How does an antibody grip a surface that mixes charged and greasy side chains? This site on a CoA-binding domain-containing protein, formed largely by loops, sets arginines and acids beside hydrophobic residues. Covering the hydrophobic groups is generally favorable, but stripping water from a charge is costly unless a partner takes its place.

Target sequence: MRHDSTPEVIRELLTETKVWAVVGCSPEPARDSHRVAAFLQERGFRVIPVNPTVTGQILGEDCYPDLASIPATEGVEVVDIFRRSEHAGEYVDEAIAIGAKGVWLQLGVIDGAAVARAHAAGLSAVMDRCPAIELPRIVDV

Starting antibody Fv: VH: QVQLVQSGAEVKKPGASVKVSCKAFGYTLSYYSMHWVRQAPGQGLEWVGWINPFDGETNYAQKFQGRVTMTRDTSISTAYMELSRLRSDDTAVYYCARLDNPEGALDIWGQGTMVTVSS VL: DIQMTQSPSSVSASVGDRVTIACRASESIGDELNWYQQRPGKAPQLLIYAANYLESGVPSRFSGSGSGTDFTLTINSLQPEDFATYYCQQSYGSHFTFGGGTKLEIK

Predicted structure:
Amino acid sequence: MRHDSTPEVIRELLTETKVWAVVGCSPEPARDSHRVAAFLQERGFRVIPVNPTVTGQILGEDCYPDLASIPATEGVEVVDIFRRSEHAGEYVDEAIAIGAKGVWLQLGVIDGAAVARAHAAGLSAVMDRCPAIELPRIVDV
Amino acid sequence: QVQLVQSGAEVKKPGASVKVSCKAFGYTLSYYSMHWVRQAPGQGLEWVGWINPFDGETNYAQKFQGRVTMTRDTSISTAYMELSRLRSDDTAVYYCARLDNPEGALDIWGQGTMVTVSS
Amino acid sequence: DIQMTQSPSSVSASVGDRVTIACRASESIGDELNWYQQRPGKAPQLLIYAANYLESGVPSRFSGSGSGTDFTLTINSLQPEDFATYYCQQSYGSHFTFGGGTKLEIK
């Protein structure tokens, strides 16, 4: 099931937030999770990579093994999820737990029940979209 | 539903070029990287490279540098692989396959295109 | 490039047997290891992703394990449709690479 994101929610998350945690961020430049994270950095976002298999840095930022390990003082606003649909829900729940403003489920990541939980908790949610595709489409924000 | 359909078998002489097409159905081509993998008769799978159909960026295995060109036409949801200066050991089935963004696996494969290079 | 070494290159087994196939990466690839099944004359099909998750529709007799450099595909209680060639493949590096394949034949 797919929950369509409105243009208003997409614009809100892309223009009114700056600190994004990228779950499933790869250290490998050829991977989409790395390329999208780099894209966000180039546009002035602070990107905090989350990947349990990486020690050290990705794109010059310390990588954390999970969302809970990110210090609350970092002020994560959006959790961007590069995990398959059947695994995405736990990260949506973690985003709720850390008090994020929104969740962003990447292309091919669909979990309507998790998005419903995010909405019920007051978070904005975007599903089955990519910020590298959506941000260039925004005019005069 | 989600499907990749490739062009038909080709017979070529040494020194020629071949261009194989791969048409995507049921999803937006530009959102997923397209990989090409070949398999010579009786042999294993060999990765040729990928194209990101959104911006046209490519990455080729070293063995194919200078002989392979991957392109796409998003208006008809089609990716292409062209291999030049063919030789007999390029005889293989050529597959296109979609990369699953979140997990980095090749989740949808085309049916394959047999390319035969003979005198 | 990251080299993937599969063993054995072939195995002969009977219906009902348990078979284990090994795959080793030349450097750590975390869990970015996929397994594919290829039946004769057919395209490969994704079987297992991220080392140990079954692709939708794959029977539970298949399982994957391992992380880092050493990975295993296990097939419990072989069925006639399982006689095929199996490939591991890493998606960690900038160039993907496949193992050499393991042909599973009926004894």

Every structure and effect here is a computer prediction, unconfirmed by experiment. Heavy- and light-chain residues carry the prefixes H: and L:, target residues have none, and numbering runs sequentially along each chain. Each step modifies the best design so far, the incumbent.

## Step 1: Serine to asparagine

Q: The starting design has no reliable binding pose, so the contacts of L:S91 in CDR-L3 are unknown. Rank L:S91N against this incumbent: which is predicted to bind more strongly?

A: Neither; they look about equivalent. The pose remains uncertain, and the serine stays.

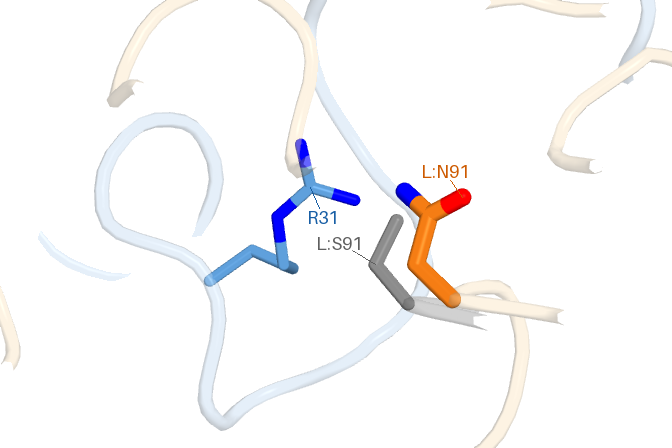
L:S91N is shown with R31, with the old side chain gray, the new one orange and target residues blue. The close-ups each come from a single predicted structure, whose polar contacts are dashed; the text counts only contacts that most of the models share.

## Step 2: Two CDR-H2 positions

Q: Consider H:N52L/H:E57K, again with no known contacts. Does it raise, lower or preserve predicted binding?

A: It lowers it. The pair removes an amide and reverses a charge, but without a dependable pose no contact explains the loss.

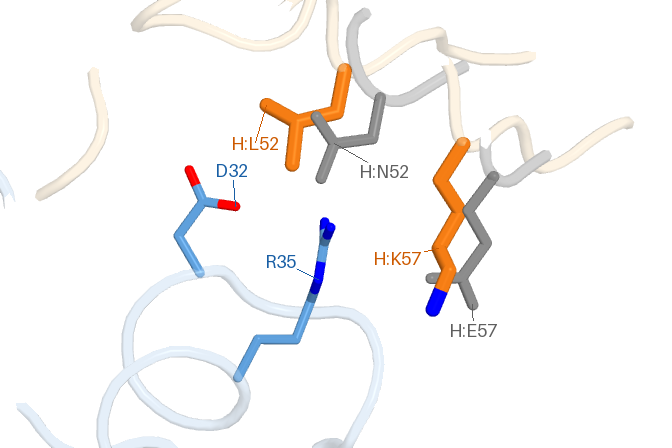
H:N52L/H:E57K is shown with D32 and R35.

## Step 3: Acid to aromatic

Q: H:E103Y replaces a CDR-H3 glutamate whose partners are undetermined. Is the variant likely to gain or lose affinity?

A: It is expected to lose affinity. Giving up an acid may be costly against an arginine-rich site, though the pose is too uncertain to confirm this.

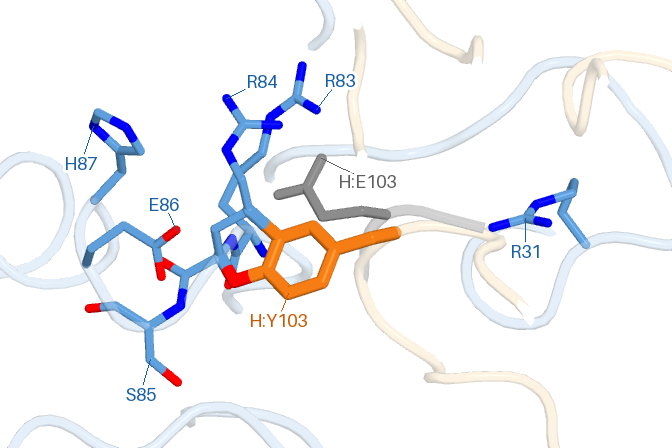
H:E103Y is shown with R31 and the stretch from R83 to H87.

## Step 4: Asparagine to valine

Q: H:N101, also in CDR-H3, has no assignable contacts. Is predicted binding impaired by H:N101V?

A: Not at all; it is greatly enhanced, and the variant becomes the incumbent. A well-defined pose emerges, with the valine nestled against D32, F82 and L107. A compact nonpolar group probably suits this largely hydrophobic patch better than an amide that needs hydrogen-bond partners.

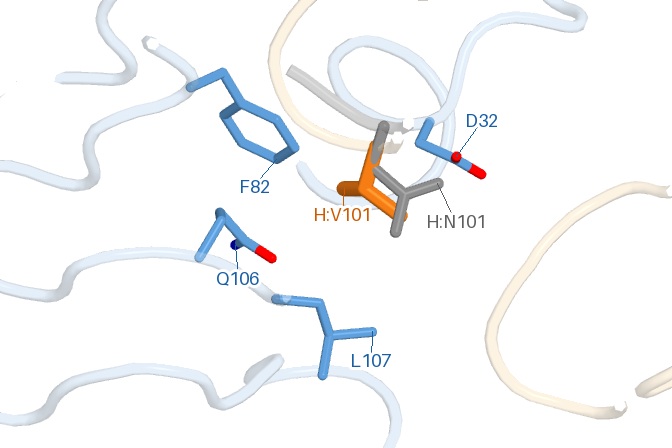
H:N101V is shown with D32, F82, Q106 and L107.

## Step 5: Charge and size

Q: H:N52 grazes R35, H:D100 lies against R84 in a salt bridge, and H:V101 contacts D32, F82 and L107. Which should bind more strongly, H:N52D/H:D100R/H:V101Y or the incumbent?

A: The incumbent is predicted to bind far more strongly. The variant loses its defined pose. Arginine may repel R84 and tyrosine may crowd the valine's patch, but the three effects cannot be separated.

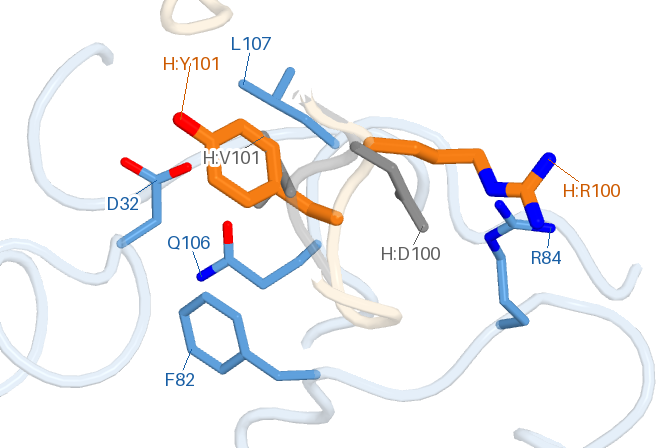
H:D100R/H:V101Y is laid onto the earlier design's pose with D32, F82, R84, Q106 and L107.

## Step 6: Three loops

Q: Consider H:Y31F/H:D100Q/L:G93Y. H:Y31 in CDR-H1 rests on L107 and I133 and hydrogen-bonds to R137, H:D100 pairs with R84, and L:G93 brushes E28. Does modelled binding rise, fall or hold?

A: It falls sharply, and no reliable pose remains. Losing the tyrosine hydroxyl and the aspartate charge plausibly removes polar anchors, while added bulk in CDR-L3 may contribute.

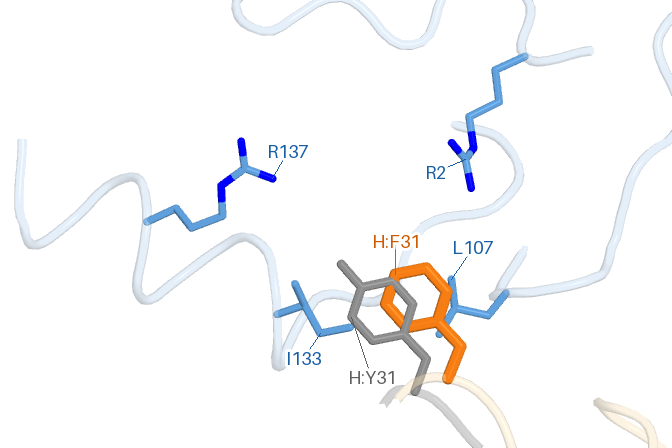
H:Y31F is shown with R2, L107, I133 and R137.

## Step 7: Glycine to serine

Q: L:G93 makes only glancing contact with E28. Assess whether L:G93S is likely to gain or lose affinity.

A: Likely neither; predicted affinity holds, and glycine stays. Serine also just skims E28, suggesting that this peripheral position contributes little with either small residue.

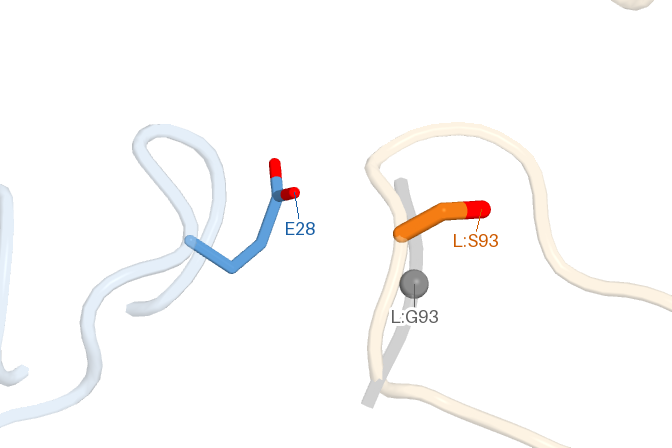
L:G93S is shown with E28.

## Step 8: CDR-H3 and CDR-L1

Q: H:P102 sits against F82, R83, R84 and V109, H:D107 scarcely reaches R84, and L:D31 contacts T53. Is predicted binding impaired by H:P102A/H:D107E/L:D31N?

A: No, it is enhanced, and all three substitutions carry forward. H:A102 keeps the proline's partners except V109, L:N31 still meets T53, and H:E107 forms a salt bridge with R84. Glutamate's extra reach is an appealing explanation, although no substitution is tested alone.

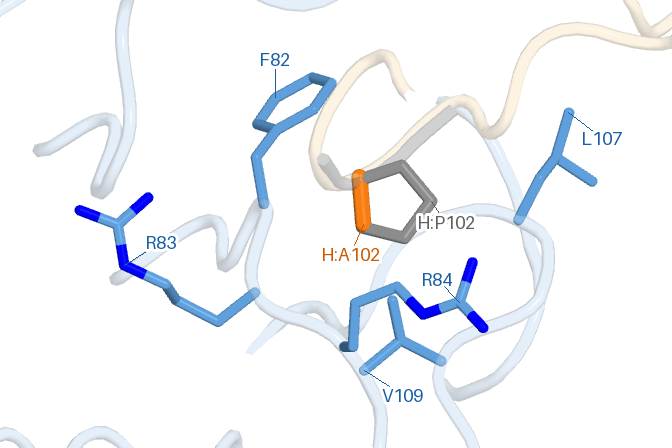
H:P102A is shown with F82, R83, R84, L107 and V109.

## Step 9: Two CDR-L3 positions

Q: L:S91 hydrogen-bonds to R31 through its backbone, while L:F96 has no consistent target contact. Rank L:S91N/L:F96Y against the incumbent.

A: The variant is predicted to bind more strongly and takes over. L:N91 keeps the backbone bond and L:Y96 just reaches R31, while H:W50 and H:E103 lose their packing against A30 and R83, respectively. These contacts do not clearly explain the gain. L:S91N is neutral in step 1, but that design lacks a defined pose, so the tyrosine cannot take sole credit.

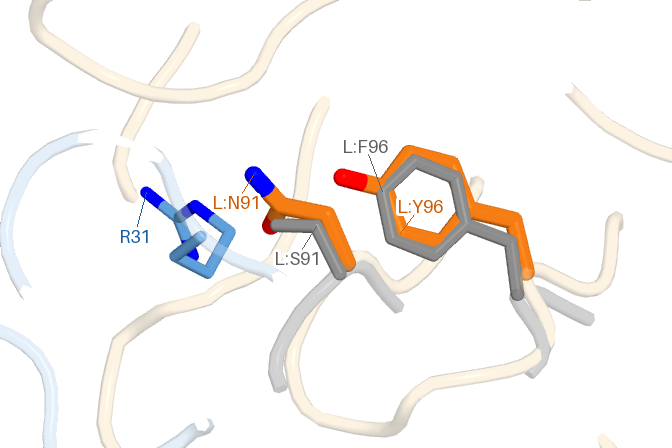
L:S91N/L:F96Y is shown with R31.

## Step 10: Acid to amide

Q: Consider H:E57Q, which neutralizes a glutamate salt-bridged to R35. Does it raise, lower or preserve predicted binding?

A: It preserves it, and the incumbent stands. Glutamine hydrogen-bonds to R35, so a neutral polar partner seems sufficient here.

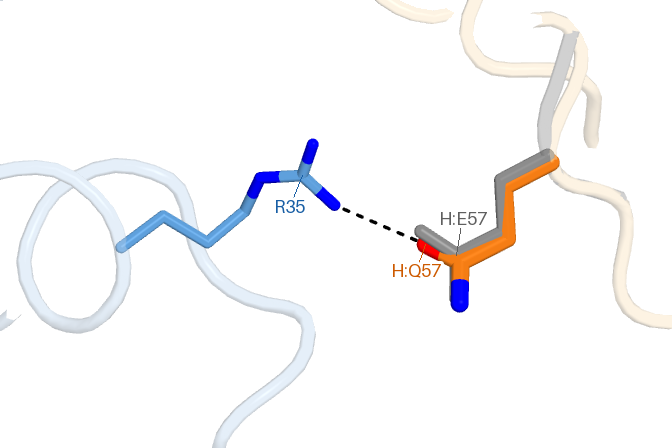
H:E57Q is shown with R35.

## Step 11: Valine to lysine

Q: H:V101 touches the acidic D32 as well as F82 and L107. Is H:V101K likely to gain or lose affinity?

A: It is expected to lose a great deal. Lysine forms a salt bridge with D32 and contacts Q106 and L107, but leaves F82. H:W50 also regains A30. The new ion pair probably cannot repay the cost of desolvating a charge and abandoning the aromatic ring.

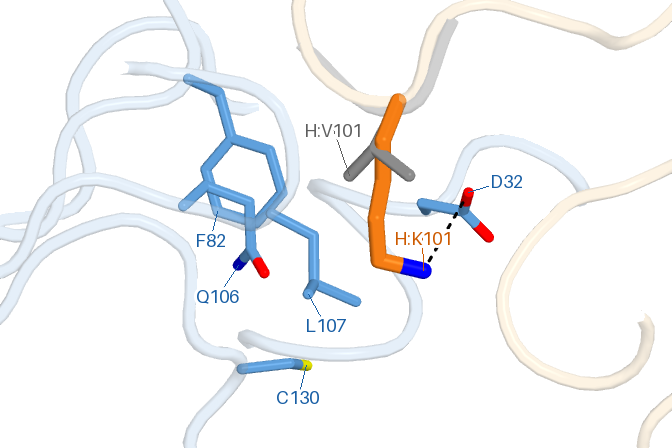
H:V101K is shown with D32, F82, Q106, L107 and C130.

## Step 12: Neighbors in CDR-H3

Q: H:D100 pairs with R84, and H:V101 occupies the patch at D32, F82 and L107. Is predicted binding impaired by H:D100T/H:V101I?

A: Yes, severely, and the pose becomes uncertain. Threonine cannot form the salt bridge, and isoleucine may be too large. Every variant replacing H:D100 fares badly, which suggests the acid matters, though each carries other substitutions.

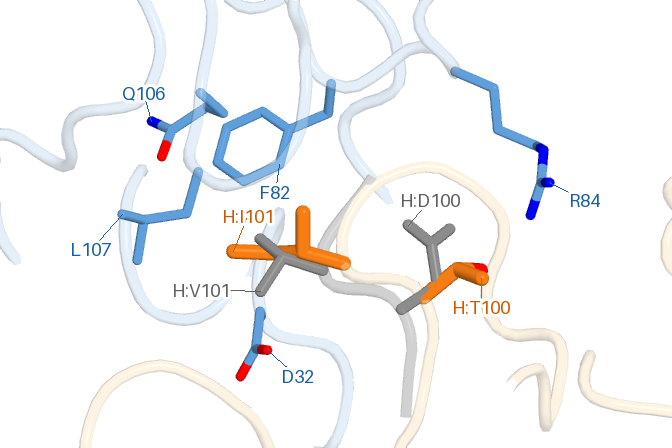
H:D100T/H:V101I is shown with D32, F82, R84, Q106 and L107.

## Step 13: CDR-H1 and CDR-H3

Q: H:Y32 hydrogen-bonds to the G108 backbone, and H:A102 lies against F82, R83 and R84. H:E103 salt-bridges R83, contacts R84 and bonds to R31 through its own backbone. Which should bind more strongly, H:Y32R/H:A102I/H:E103R or the incumbent?

A: The prediction favors the incumbent by a wide margin. The variant has no trustworthy pose. Added arginines may be repelled by the target's own, and isoleucine may crowd the loop.

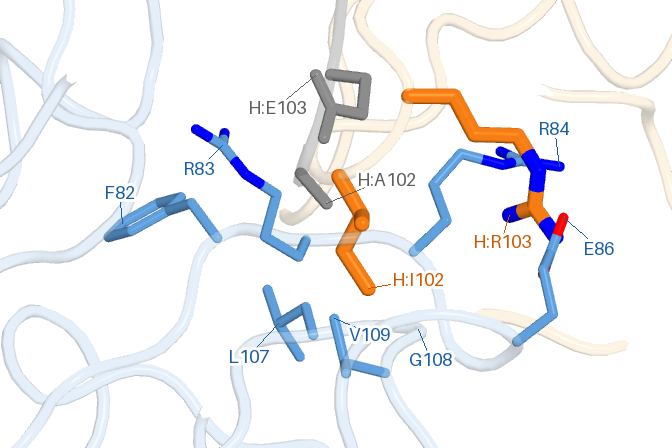
H:A102I/H:E103R is laid onto the earlier design's pose with target residues including F82, R83, R84 and E86.

## Step 14: Tyrosine to methionine

Q: Consider H:Y32M, which replaces the tyrosine bonded to the G108 backbone. Does modelled binding rise, fall or hold?

A: It falls steeply. Methionine loses that bond and only grazes D32. H:Y31 loses its bond to R137, H:V101 leaves L107 and H:A102 leaves F82, although H:W50 gains A30 and H:N52 bonds to D32. The tyrosine apparently helps seat both CDR-H1 and CDR-H3.

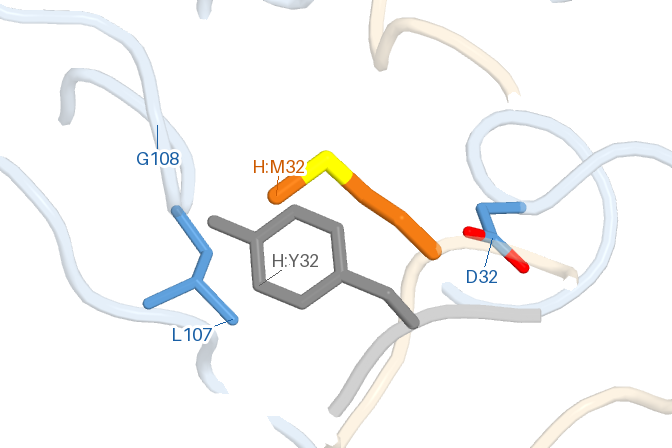
H:Y32M is shown with D32, L107 and G108.

## Step 15: One position in each chain

Q: H:Y31 engages L107, I133 and R137, while the L:N91 backbone bonds to R31. Assess whether H:Y31T/L:N91L is likely to gain or lose affinity.

A: A large loss is predicted. Threonine still contacts L107 and I133 but loses the R137 bond, and leucine merely brushes R31. Although H:E103 regains packing against R83, nonpolar contact seems unable to replace the hydrogen bonds. Either substitution could dominate.

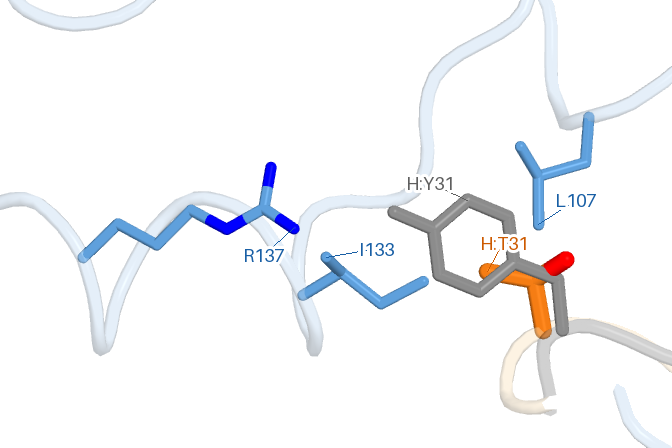
H:Y31T is shown with L107, I133 and R137.

## Step 16: Tyrosine to arginine

Q: The incumbent retains H:Y32 and its bond to G108. Is predicted binding impaired by H:Y32R alone?

A: Yes, heavily. H:R32 bonds to the L107 backbone and, through its own backbone, to D32, while CDR-H2 gains contact with A30 and R35. However, H:Y31 loses its R137 bond and H:V101 leaves D32 and L107. As with methionine, replacing the tyrosine seems to unseat nearby anchors.

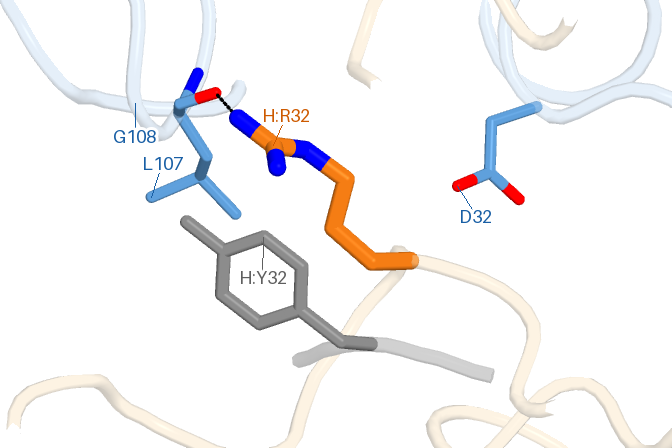
H:Y32R is shown with D32, L107 and G108.

## Step 17: Alanine to valine

Q: H:A105 in CDR-H3 has no persistent target contact. Rank H:A105V against the incumbent.

A: The variant appears stronger in the prediction and is kept. Valine only skims R84, but H:W50 settles against A30 and H:E103 against R83. H:D100 loses packing with R84 while keeping its salt bridge. The benefit may be indirect, with the branched side chain adjusting the loop's shape.

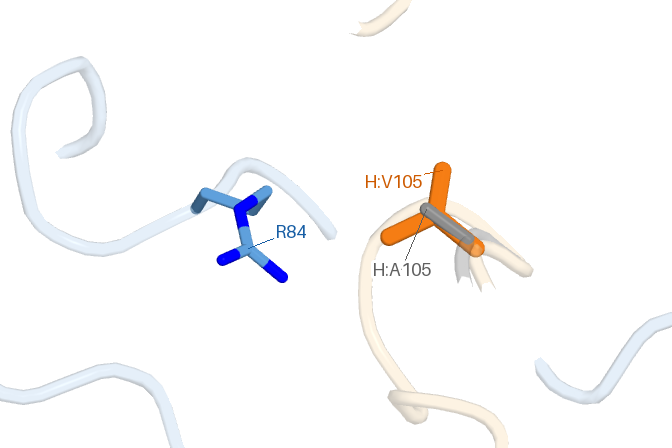
H:A105V is shown with R84.

## What this target wants

The best design carries H:N101V/H:P102A/H:A105V/H:D107E and L:D31N/L:S91N/L:F96Y. It is predicted to bind far better than the start, through a confidently modelled interface.

Final sequence: VH: QVQLVQSGAEVKKPGASVKVSCKAFGYTLSYYSMHWVRQAPGQGLEWVGWINPFDGETNYAQKFQGRVTMTRDTSISTAYMELSRLRSDDTAVYYCARLDVAEGVLEIWGQGTMVTVSS VL: DIQMTQSPSSVSASVGDRVTIACRASESIGNELNWYQQRPGKAPQLLIYAANYLESGVPSRFSGSGSGTDFTLTINSLQPEDFATYYCQQNYGSHYTFGGGTKLEIK

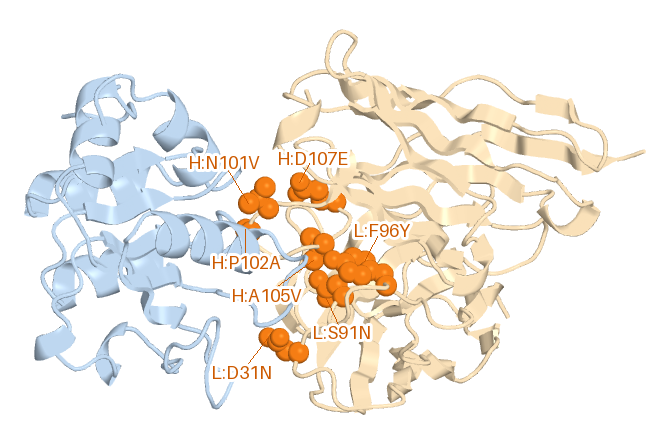
The final complex shows the target in pale blue and the binder in pale orange, with side chains that differ from the start as orange spheres.

The predictions favor a compact hydrophobic center in CDR-H3. H:V101, against F82 and L107, gives the clearest single gain. The small H:A102 fits beside F82, R83 and R84, and valine outperforms alanine at H:105.

Around this center, the favored design meets arginines with acids. H:D100, H:E107 and L:E55 salt-bridge R84, although L:E55 also lies near the like-charged E86. R31 pairs with L:E32 and bonds to the backbones of H:E103 and L:N91. At R35, a neutral amide at H:57 serves about as well as an acid.

Aromatic residues complete the modelled interface. H:Y31 covers L107 and I133 while bonding to R137, and H:Y32 appears to hold neighboring contacts in place. H:W50 meets A30, L:Y53 rests on H87, and the framework residue L:Y49 lies against R84 while bonding to E86 and H87.

The predictions argue against lysine at H:101 and against methionine or arginine at H:32, even when new polar contacts form. Less directly, combined substitutions warn against removing H:D100 or H:Y31, enlarging H:101 or H:102, and placing positive charges opposite the target's arginines.